# Tuning a minibinder against endoribonuclease YbeY

Target, YbeY from Hyphomicrobium: MSPVAPVTNAPPANGTDDAQADADPPISLDIDVVHEDGDWAAVAGADALVREAAAALAAELAPIEGEVCVALSSDAQVAELNGSYRGKPAPTNVLSFPAVPMLPVDGEPRFLGDIVLALETMRREAAELKLPVEHHMQHLAVHGILHLLGYDHETGEEAQVMESLEIRILARLGIPDPYAAAGELVENS

Starting binder, 65 residues: MSEKYLKKMLKLIESLAEEFYERQMRKTGDEEEVLKKVKIFREQAKKFFEENPVDKQLKKQSPIN

A model of the two together, with the target as the first chain:
């Protein structure tokens, strides 16, 4: 594994490391942000917030590789999707659509799937929880991408694993443990 | 394979191929190269669904919150 090819101005796909020592970053989540619906101008830097959340996730789970599409959308579109796919036409804060697990085209990253964020529900929840909207948005993005990676919370053990990852990833972003208030209430009550 | 099932499979493959096309065009904007990859993508999707029934895959691909 000693790729010694000269550096080129094209992205040389010499596998792993011909232009670098062995210190290349072990992350590669390709994030594609698409504006589908909703007034996302109301959230300053929404695209950057998503990319930062994905980068923190990739750093925590390194090595990791894949492509994710993040759709910035609305309660209306999410309710329609929820109705079409789950039979319950009601909004929710984030929906994750895992990709069909087929092999990627050579030279392309594995497509992990889509997540869809509902602007109005997200903003309402942030206000109710007294959170900066930016923190809540990044938590929902992390939560949605973890579902694409196969994490779930159907059992208490699964929830503990997934929540522990969320806490560590959000800590990289300077975001306080989103579950601490619920835990404190249980312990103090 | 029933004619109804085949139509369902081909419709799903074209939907996935259209999404792949759009993602690739956003990355590079090189339609000629993208169309070559889309042809390969269709072939791989067809092979996948011949081994993995469409109705089962659609059920497993329900969105998660």
């Amino acid at each position: 594994m000693s790729p010694v090819a000269p550096v080129t101005n094209a992205p040389p796909a010499n596998g792993t490391d011909d232009a670098q020592a062995d210190a290349d970053p072990p992350i590669s989540l390709d994030i594609d942000v698409v504006h589908e619906d909703g007034d996302w101008a109301a959230v300053a830097g929404a695209d950057a917030l998503v990319r930062e959340a994905a980068a923190a996730l990739a750093a925590e789970l390194a090595p990791i590789e894949g492509e994710v599409c993040v759709a910035l959308s609305s309660d209306a579109q999410v309710a329609e999707l929820n109705g079409s796919y789950r039979g319950k036409p009601a909004p929710t804060n984030v929906l994750s659509f895992p990709a069909v697990p087929m092999l990627p085209v050579d030279g392309e990253p594995r497509f992990l799937g889509d997540i869809v964020l509902a602007l109005e529900t997200m903003r309402r929840e942030a206000a109710e929880l007294k959170l900066p909207v930016e923190h809540h948005m990044q938590h929902l993005a992390v939560h949605g991408i973890l579902h694409l990676l196969g994490y779930d919370h159907e059992t208490g053990e699964e929830a503990q694993v997934m929540e522990s990852l969320e806490i560590r990833i959000l800590a990289r972003l300077g975001i306080p443990d989103p579950y601490a208030a619920a835990g404190e209430l249980v312990e103090n009550s | 394979m029933s004619e109804k099932y085949l139509k369902k499979m081909l419709k799903l493959i074209e939907s996935l191929a259209e999404e792949f096309y759009e993602r690739q065009m956003r990355k590079t904007g090189d339609e000629e190269e993208v169309l070559k990859k889309v042809k390969i993508f269709r072939e791989q999707a067809k092979k996948f669904f011949e081994e993995n029934p469409v109705d089962k895959q659609l059920k497993k691909q329900s969105p998660i919150n």

The site has three parts. The binder's first helix meets target strands bearing Asp32 and Glu67. Its second helix lies along a largely hydrophobic target loop, from Val100 to Glu108. Its C-terminal tail runs beside target Ser96, between Arg86 and His147.

No experiment stands behind the structures or binding outcomes here; all are predictions. Every mutation is in the binder, and each mutant is built from and compared with the best design so far, initially the starting binder.

## Arg23→Leu/Asn65→Glu

In this model, Arg23→Leu/Asn65→Glu appears to leave the binder far worse at binding. In the starting design, Arg23 forms a salt bridge with target Glu67 and rests on Phe111, while Asn65 hydrogen-bonds to target Arg86 and Thr92. Leucine cannot form that bridge, but the mutant has no reliable pose to show what fails.

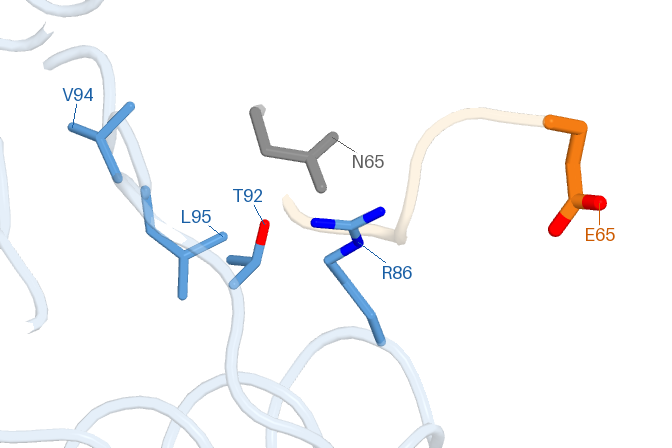
Asn65→Glu overlaid on the earlier pose near target Arg86 and Thr92, with the old side chain gray, the new one orange and target residues blue. Only one of the repeated predictions is pictured each time, with dashes for its possible hydrogen bonds; a bond that most other predictions lack is treated as absent in the text.

## Arg23→Thr/Asn65→Glu

With Arg23→Thr/Asn65→Glu, predicted engagement is greatly reduced. The pose is again uncertain. Threonine is polar but short and uncharged, so it cannot replace the bridge to target Glu67 either. Since both mutants carry Glu65, the tail could equally be responsible.

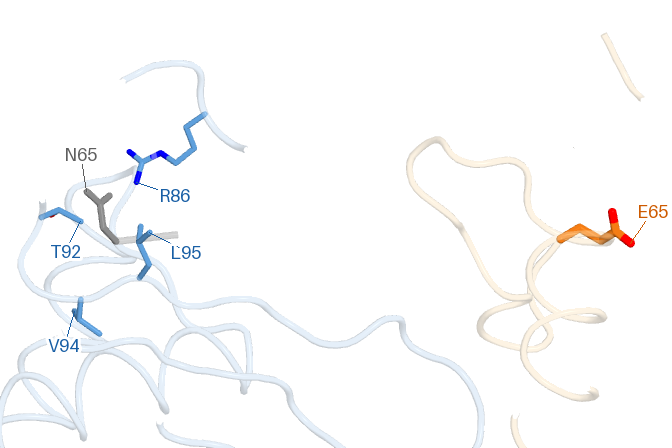
Asn65→Glu overlaid on the earlier pose beside target Arg86, Thr92 and Val94.

## Phe41→Trp/Phe48→Ala

Phe41→Trp/Phe48→Ala is predicted to reduce affinity sharply. On helix 2, Phe41 normally covers target Met102 and Val105, and Phe48 covers target Val100, Pro101 and Met102. No dependable pose emerges; plausibly, alanine leaves this greasy surface bare while tryptophan alters the neighboring fit.

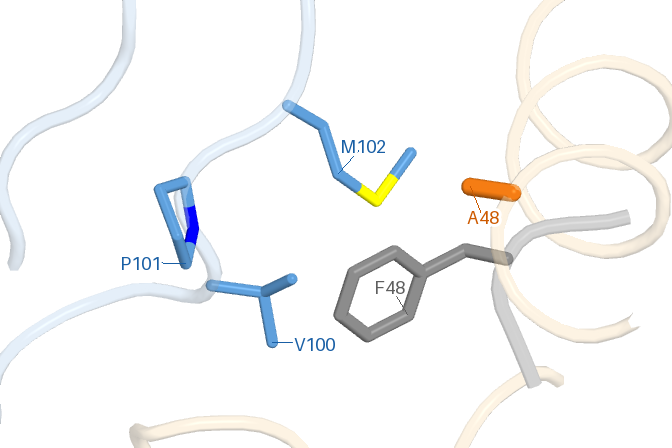
Phe48→Ala beside target Val100, Pro101 and Met102.

## Tyr5→Glu/Glu19→Lys/Gln44→Arg/Gln61→Leu

The Tyr5→Glu/Glu19→Lys/Gln44→Arg/Gln61→Leu mutant is expected to bind better. It becomes the best design so far.

On helix 2, Gln44 hydrogen-bonds to the backbone of target Leu103 and Pro104. The longer, positive Arg44 keeps the Pro104 bond, leans on Leu103 and adds a salt bridge to target Asp106. On helix 3, Leu61 extends glutamine's contact with target Val100 to Ala99, a good nonpolar match. Positions 5 and 19 make no lasting target contact before or after. The new contacts may explain the gain, though no mutation is isolated.

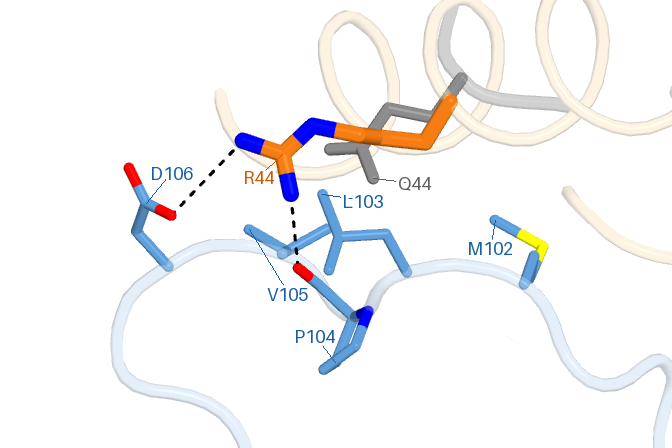
Gln44→Arg beside target Leu103, Pro104 and Asp106.

## Arg26→Tyr/Pro63→Ala

Introducing Arg26→Tyr/Pro63→Ala brings a steep decline in predicted binding. Arg26, on helix 1, pairs with target Asp32 and touches Val34; the tail's Pro63 nestles among target Tyr85, Arg86, Leu95 and Phe97. The mutant cannot be placed with confidence, perhaps because tyrosine lacks the charge and alanine the rigid ring.

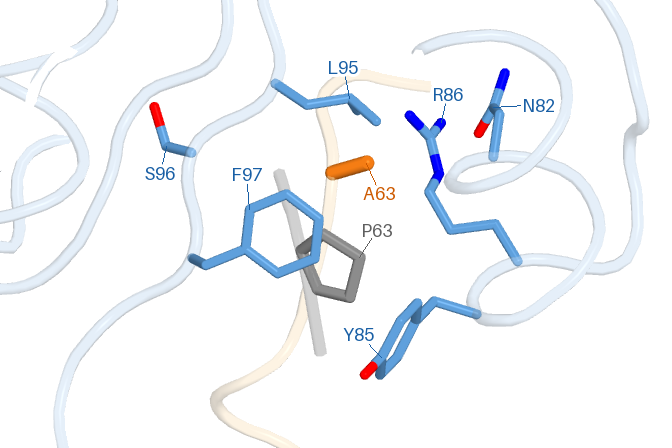
Pro63→Ala overlaid on the earlier pose among target Tyr85, Arg86, Leu95 and Phe97.

## Leu61→Arg/Ile64→Glu

Leu61→Arg/Ile64→Glu appears to make binding worse in the model. Arg61 trades packing on target Ala99 and Val100 for contact with Pro98 and a hydrogen bond to the Ala99 backbone. Glu64 keeps isoleucine's backbone bond to target Ser96 and contact with His147, but loses Pro98 and brings negative charge near target Asp152 and Glu154, a likely source of repulsion. Binder Arg26 also slips off target Val34.

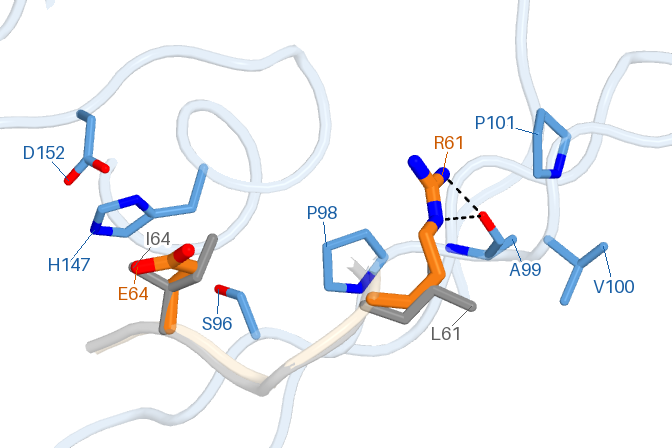
Leu61→Arg/Ile64→Glu near target Ser96, Pro98, Ala99 and Asp152.

## Ile64→Pro/Asn65→Ser

Under Ile64→Pro/Asn65→Ser, modelled engagement falls a long way. Proline has no backbone NH, and although it touches target Ser96 and His147, the backbone bond to Ser96 disappears. Ser65 only grazes target His153, giving up asparagine's bonds to target Arg86 and Thr92 and its backbone bonds to nearby histidines. Binder Leu61 also leaves target Val100. The tail seems to lose its anchoring.

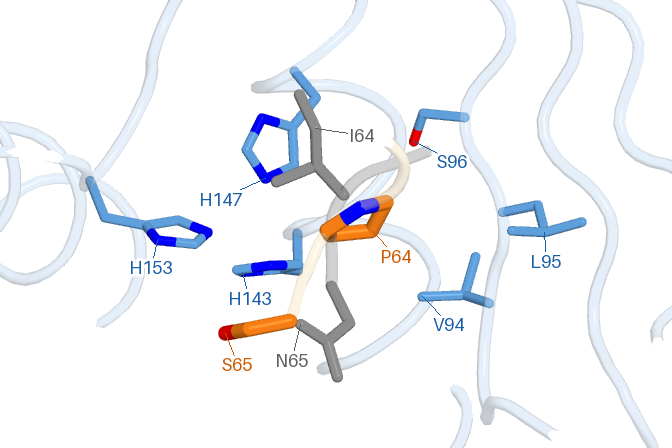
Ile64→Pro/Asn65→Ser near target Ser96, His147 and His153, with the old binder overlaid on the new pose.

## Lys27→Leu/Lys37→Glu

Lys27→Leu/Lys37→Glu is computed to weaken affinity greatly. Lys27, on helix 1, bridges target Glu67 and Glu108; Lys37, on helix 2, also pairs with Glu108 and touches target Val105. No trustworthy pose results, but removing one positive charge and reversing another should suit this acidic patch poorly.

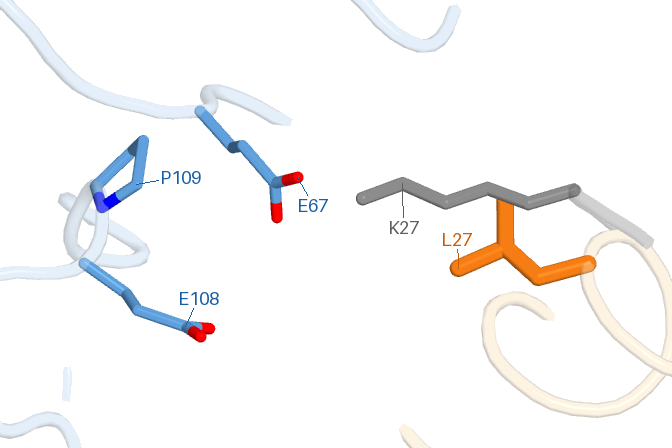
Lys27→Leu near target Glu67, Glu108 and Pro109.

## Leu16→Arg/Phe41→Leu/Leu61→Lys/Pro63→Asp

The Leu16→Arg/Phe41→Leu/Leu61→Lys/Pro63→Asp mutant is expected to bind far worse. Its pose is unresolved. Leu16, on helix 1, and Leu61 both normally touch target Val100, and Pro63 sits against target aromatic rings. Placing charges at these largely nonpolar contacts is probably costly, as may be shrinking Phe41 over target Met102 and Val105.

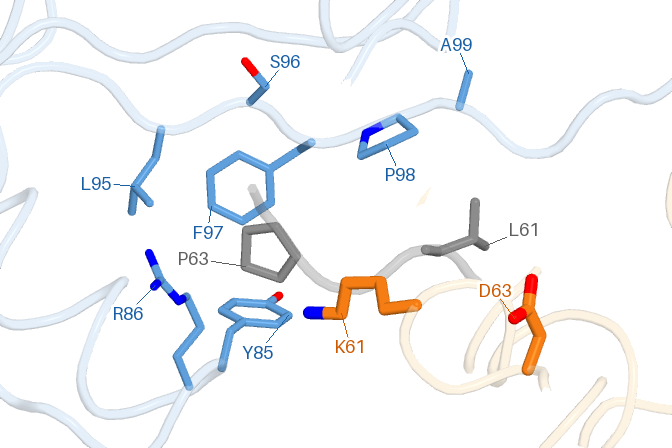
Leu61→Lys/Pro63→Asp overlaid on the earlier pose near target Tyr85, Leu95, Phe97 and Ala99.

## Gln57→Thr/Ser62→Lys

Making Gln57→Thr/Ser62→Lys yields an improvement in predicted binding. This mutant becomes the best design so far.

Gln57, on helix 3, only brushes target Pro101, and Thr57 makes no steady contact. In the tail, Ser62 skims target Ser96 and Pro98, and Lys62 skims just Pro98. Binder Ile64 even loses its packing against Pro98. The contacts do not explain this gain.

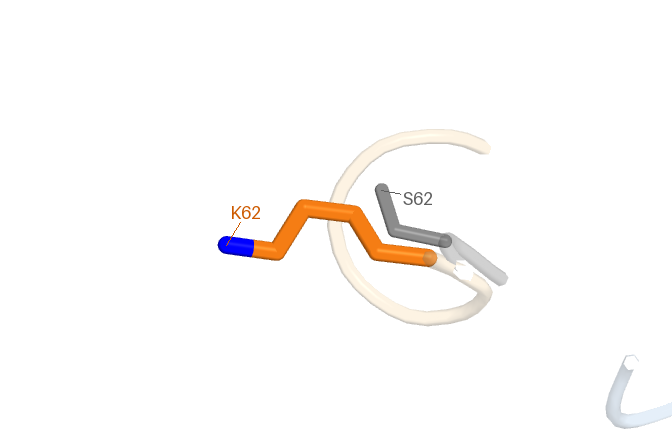
Ser62→Lys, with no target residue near enough to be drawn.

## Arg23→Lys/Phe48→Asn

In the model, Arg23→Lys/Phe48→Asn appears to leave a much poorer binder. It has no reliable pose. Lysine keeps the charge facing target Glu67 but lacks arginine's flat guanidinium group, which may suit target Phe111. Small, polar asparagine is an unlikely substitute for a ring covering target Val100 through Met102.

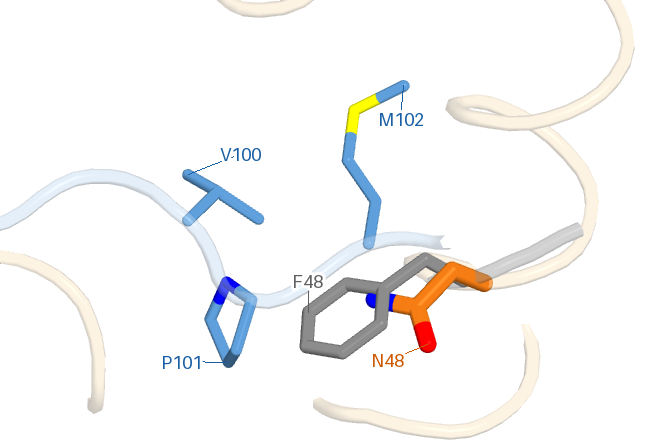
Phe48→Asn overlaid on the earlier pose beside target Val100, Pro101 and Met102.

## Phe41→Trp/Leu61→Phe/Lys62→Glu/Ile64→Val

With Phe41→Trp/Leu61→Phe/Lys62→Glu/Ile64→Val, predicted engagement is much reduced. Trp41, Glu62 and Val64 keep their predecessors' target partners. Phe61 moves from target Pro98, Ala99 and Val100 to Val100 and Pro101. Binder Thr57 gains target Val100, while binder Phe20 loses target Val105. Bulkier rings may disturb the fit, but these modest shifts hardly account for so large a drop.

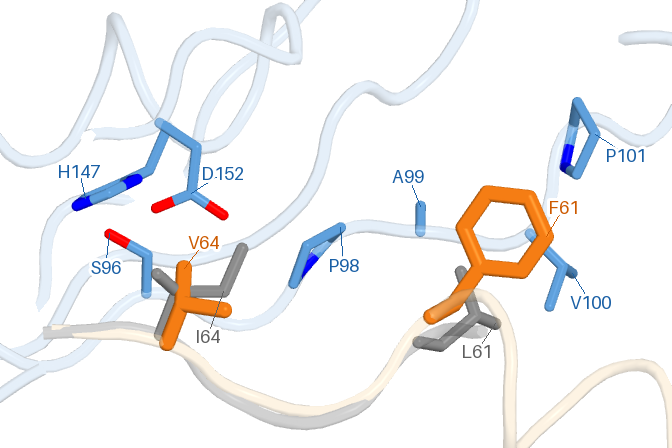
Leu61→Phe/Ile64→Val near target Ser96, Val100, Pro101 and His147.

## Gln24→Phe/Lys27→Gln/Leu61→Ile/Lys62→Tyr

Gln24→Phe/Lys27→Gln/Leu61→Ile/Lys62→Tyr is predicted to lower affinity severely. No convincing pose is found. On helix 1, phenylalanine cannot make Gln24's hydrogen bond to target Glu108, and glutamine cannot make Lys27's salt bridges, so the acidic patch probably loses partners. Ile61 and Tyr62, at positions beside target Pro98, may also contribute.

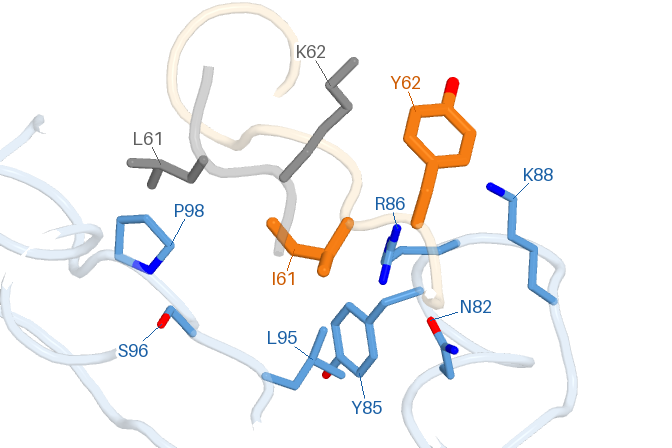
Leu61→Ile/Lys62→Tyr overlaid on the earlier pose near target Tyr85, Arg86, Ser96 and Pro98.

## Lys37→Leu/Leu61→Gly

The Lys37→Leu/Leu61→Gly mutant is expected to bind much more weakly. It adopts a different pose. Leu37 merely brushes target Met102, where lysine held Val105 and Glu108. Gly61 has no side chain to cover target Pro98 through Val100 and instead bonds backbone to backbone with target Val94. Losing both a charge pair and a nonpolar contact plausibly unseats the binder.

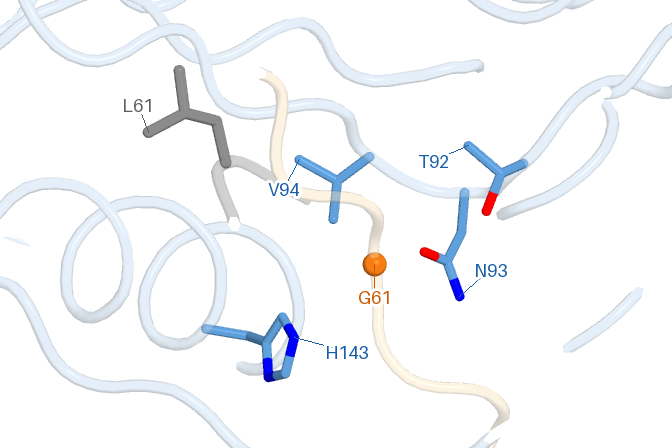
Leu61→Gly near target Thr92, Asn93 and Val94, with the old binder overlaid on the new pose.

## Lys37→Arg/Phe48→Lys

The change Lys37→Arg/Phe48→Lys produces a large decline in computed binding. Yet Arg37 keeps target Val105 and Glu108, Lys48 still lies on target Val100 through Met102 and adds a hydrogen bond to the Pro101 backbone, and binder Thr57 gains Val100. The contacts alone do not explain the loss. One possibility is that a flexible, charged chain covers this hydrophobic surface less well than a ring.

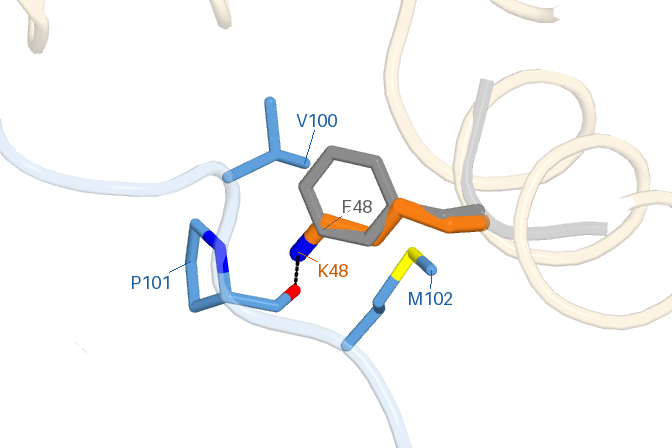
Phe48→Lys against target Val100, Pro101 and Met102.

## Leu61→Ile/Ile64→Ser

Leu61→Ile/Ile64→Ser appears to leave modelled binding far weaker. The pose shifts, and Ile61 moves to target Tyr85, Arg86 and Phe97, the usual neighbors of binder Pro63, which loses Tyr85 and Leu95. Ser64 bonds to target Asn93, Val94 and His153 instead of Ser96. Binder Lys19 gains a salt bridge to target Glu36, but Arg44 loses its bridge to target Asp106. The tail seems to have slid out of register.

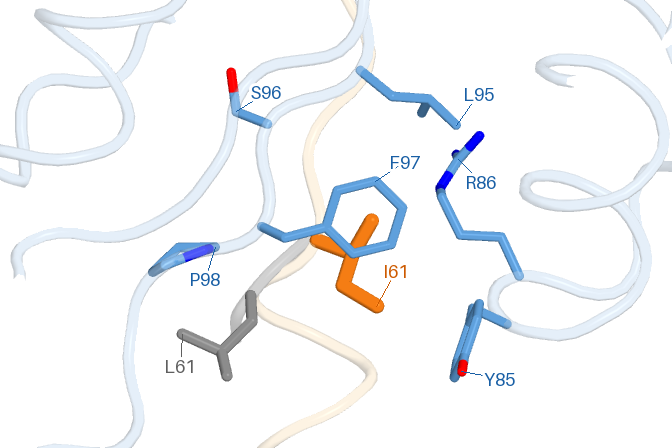
Leu61→Ile near target Tyr85, Arg86 and Phe97, with the old binder overlaid on the new pose.

## Leu61→Phe/Pro63→Lys

For Leu61→Phe/Pro63→Lys, predicted engagement drops steeply. Phe61 touches target Pro98 and Pro101 but loses Ala99 and Val100. Lys63 abandons proline's pocket, touches Pro98 and takes over the backbone bond to target Ser96. Binder Ile64 moves from target His147 to Leu95, and Asn65 loses target Arg86 while gaining Val94 and His143. This suggests that the tail is again out of register.

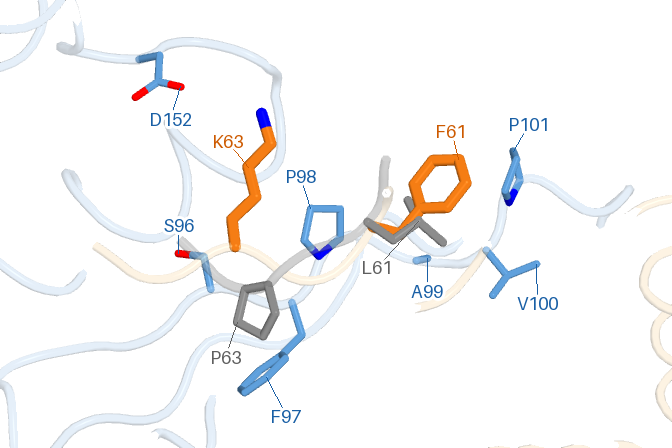
Leu61→Phe/Pro63→Lys near target Ser96, Pro98 and Pro101.

## The final design

The best design overall carries Tyr5→Glu/Glu19→Lys/Gln44→Arg/Gln57→Thr/Gln61→Leu/Ser62→Lys. It is predicted to bind far better than the starting binder, with a confidently modelled interface.

Final sequence: MSEKELKKMLKLIESLAEKFYERQMRKTGDEEEVLKKVKIFRERAKKFFEENPVDKTLKKLKPIN

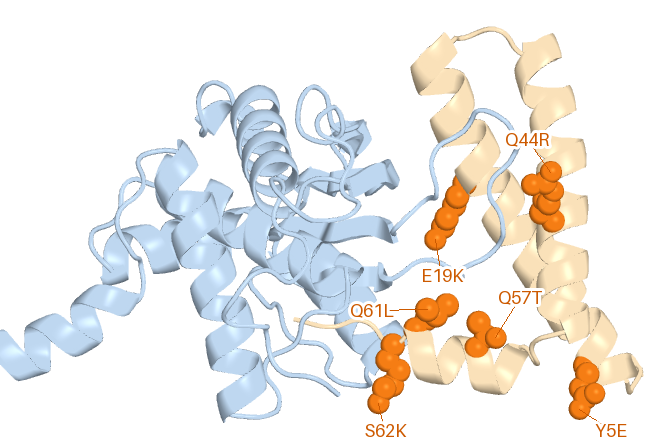
The final complex, with the target pale blue, the binder pale orange and side chains that differ from the start as orange spheres.

## What this target wants

Because mutations always came in groups, preferences at single positions are inferences.

The predictions favor positive side chains facing the target's acids: binder Arg23 and Lys27 at Glu67, Arg26 at Asp32, Lys27 and Lys37 at Glu108, and Arg44 at Asp106. Binder Gln24 adds a hydrogen bond to Glu108.

Over the target's Pro98 to Val105 loop, they favor nonpolar cover, notably binder Phe41, Phe48 and Leu61, supported by Leu16, Phe20, Ile40, Ala45 and Phe49.

In the tail, they favor Pro63 against target Tyr85, Leu95 and Phe97, Ile64 with its backbone bonded to target Ser96, and Asn65 bonded to target Arg86 and Thr92. Thr57 and Lys62 are worth keeping together, although their predicted benefit is unexplained.

The predictions argue against removing the positive charges, putting small or polar residues at binder position 48, placing an acid near target Asp152 and Glu154, and disturbing the tail's register. Even conservative swaps appear in mutants predicted to bind far worse, so similar chemistry and preserved contacts are no guarantee.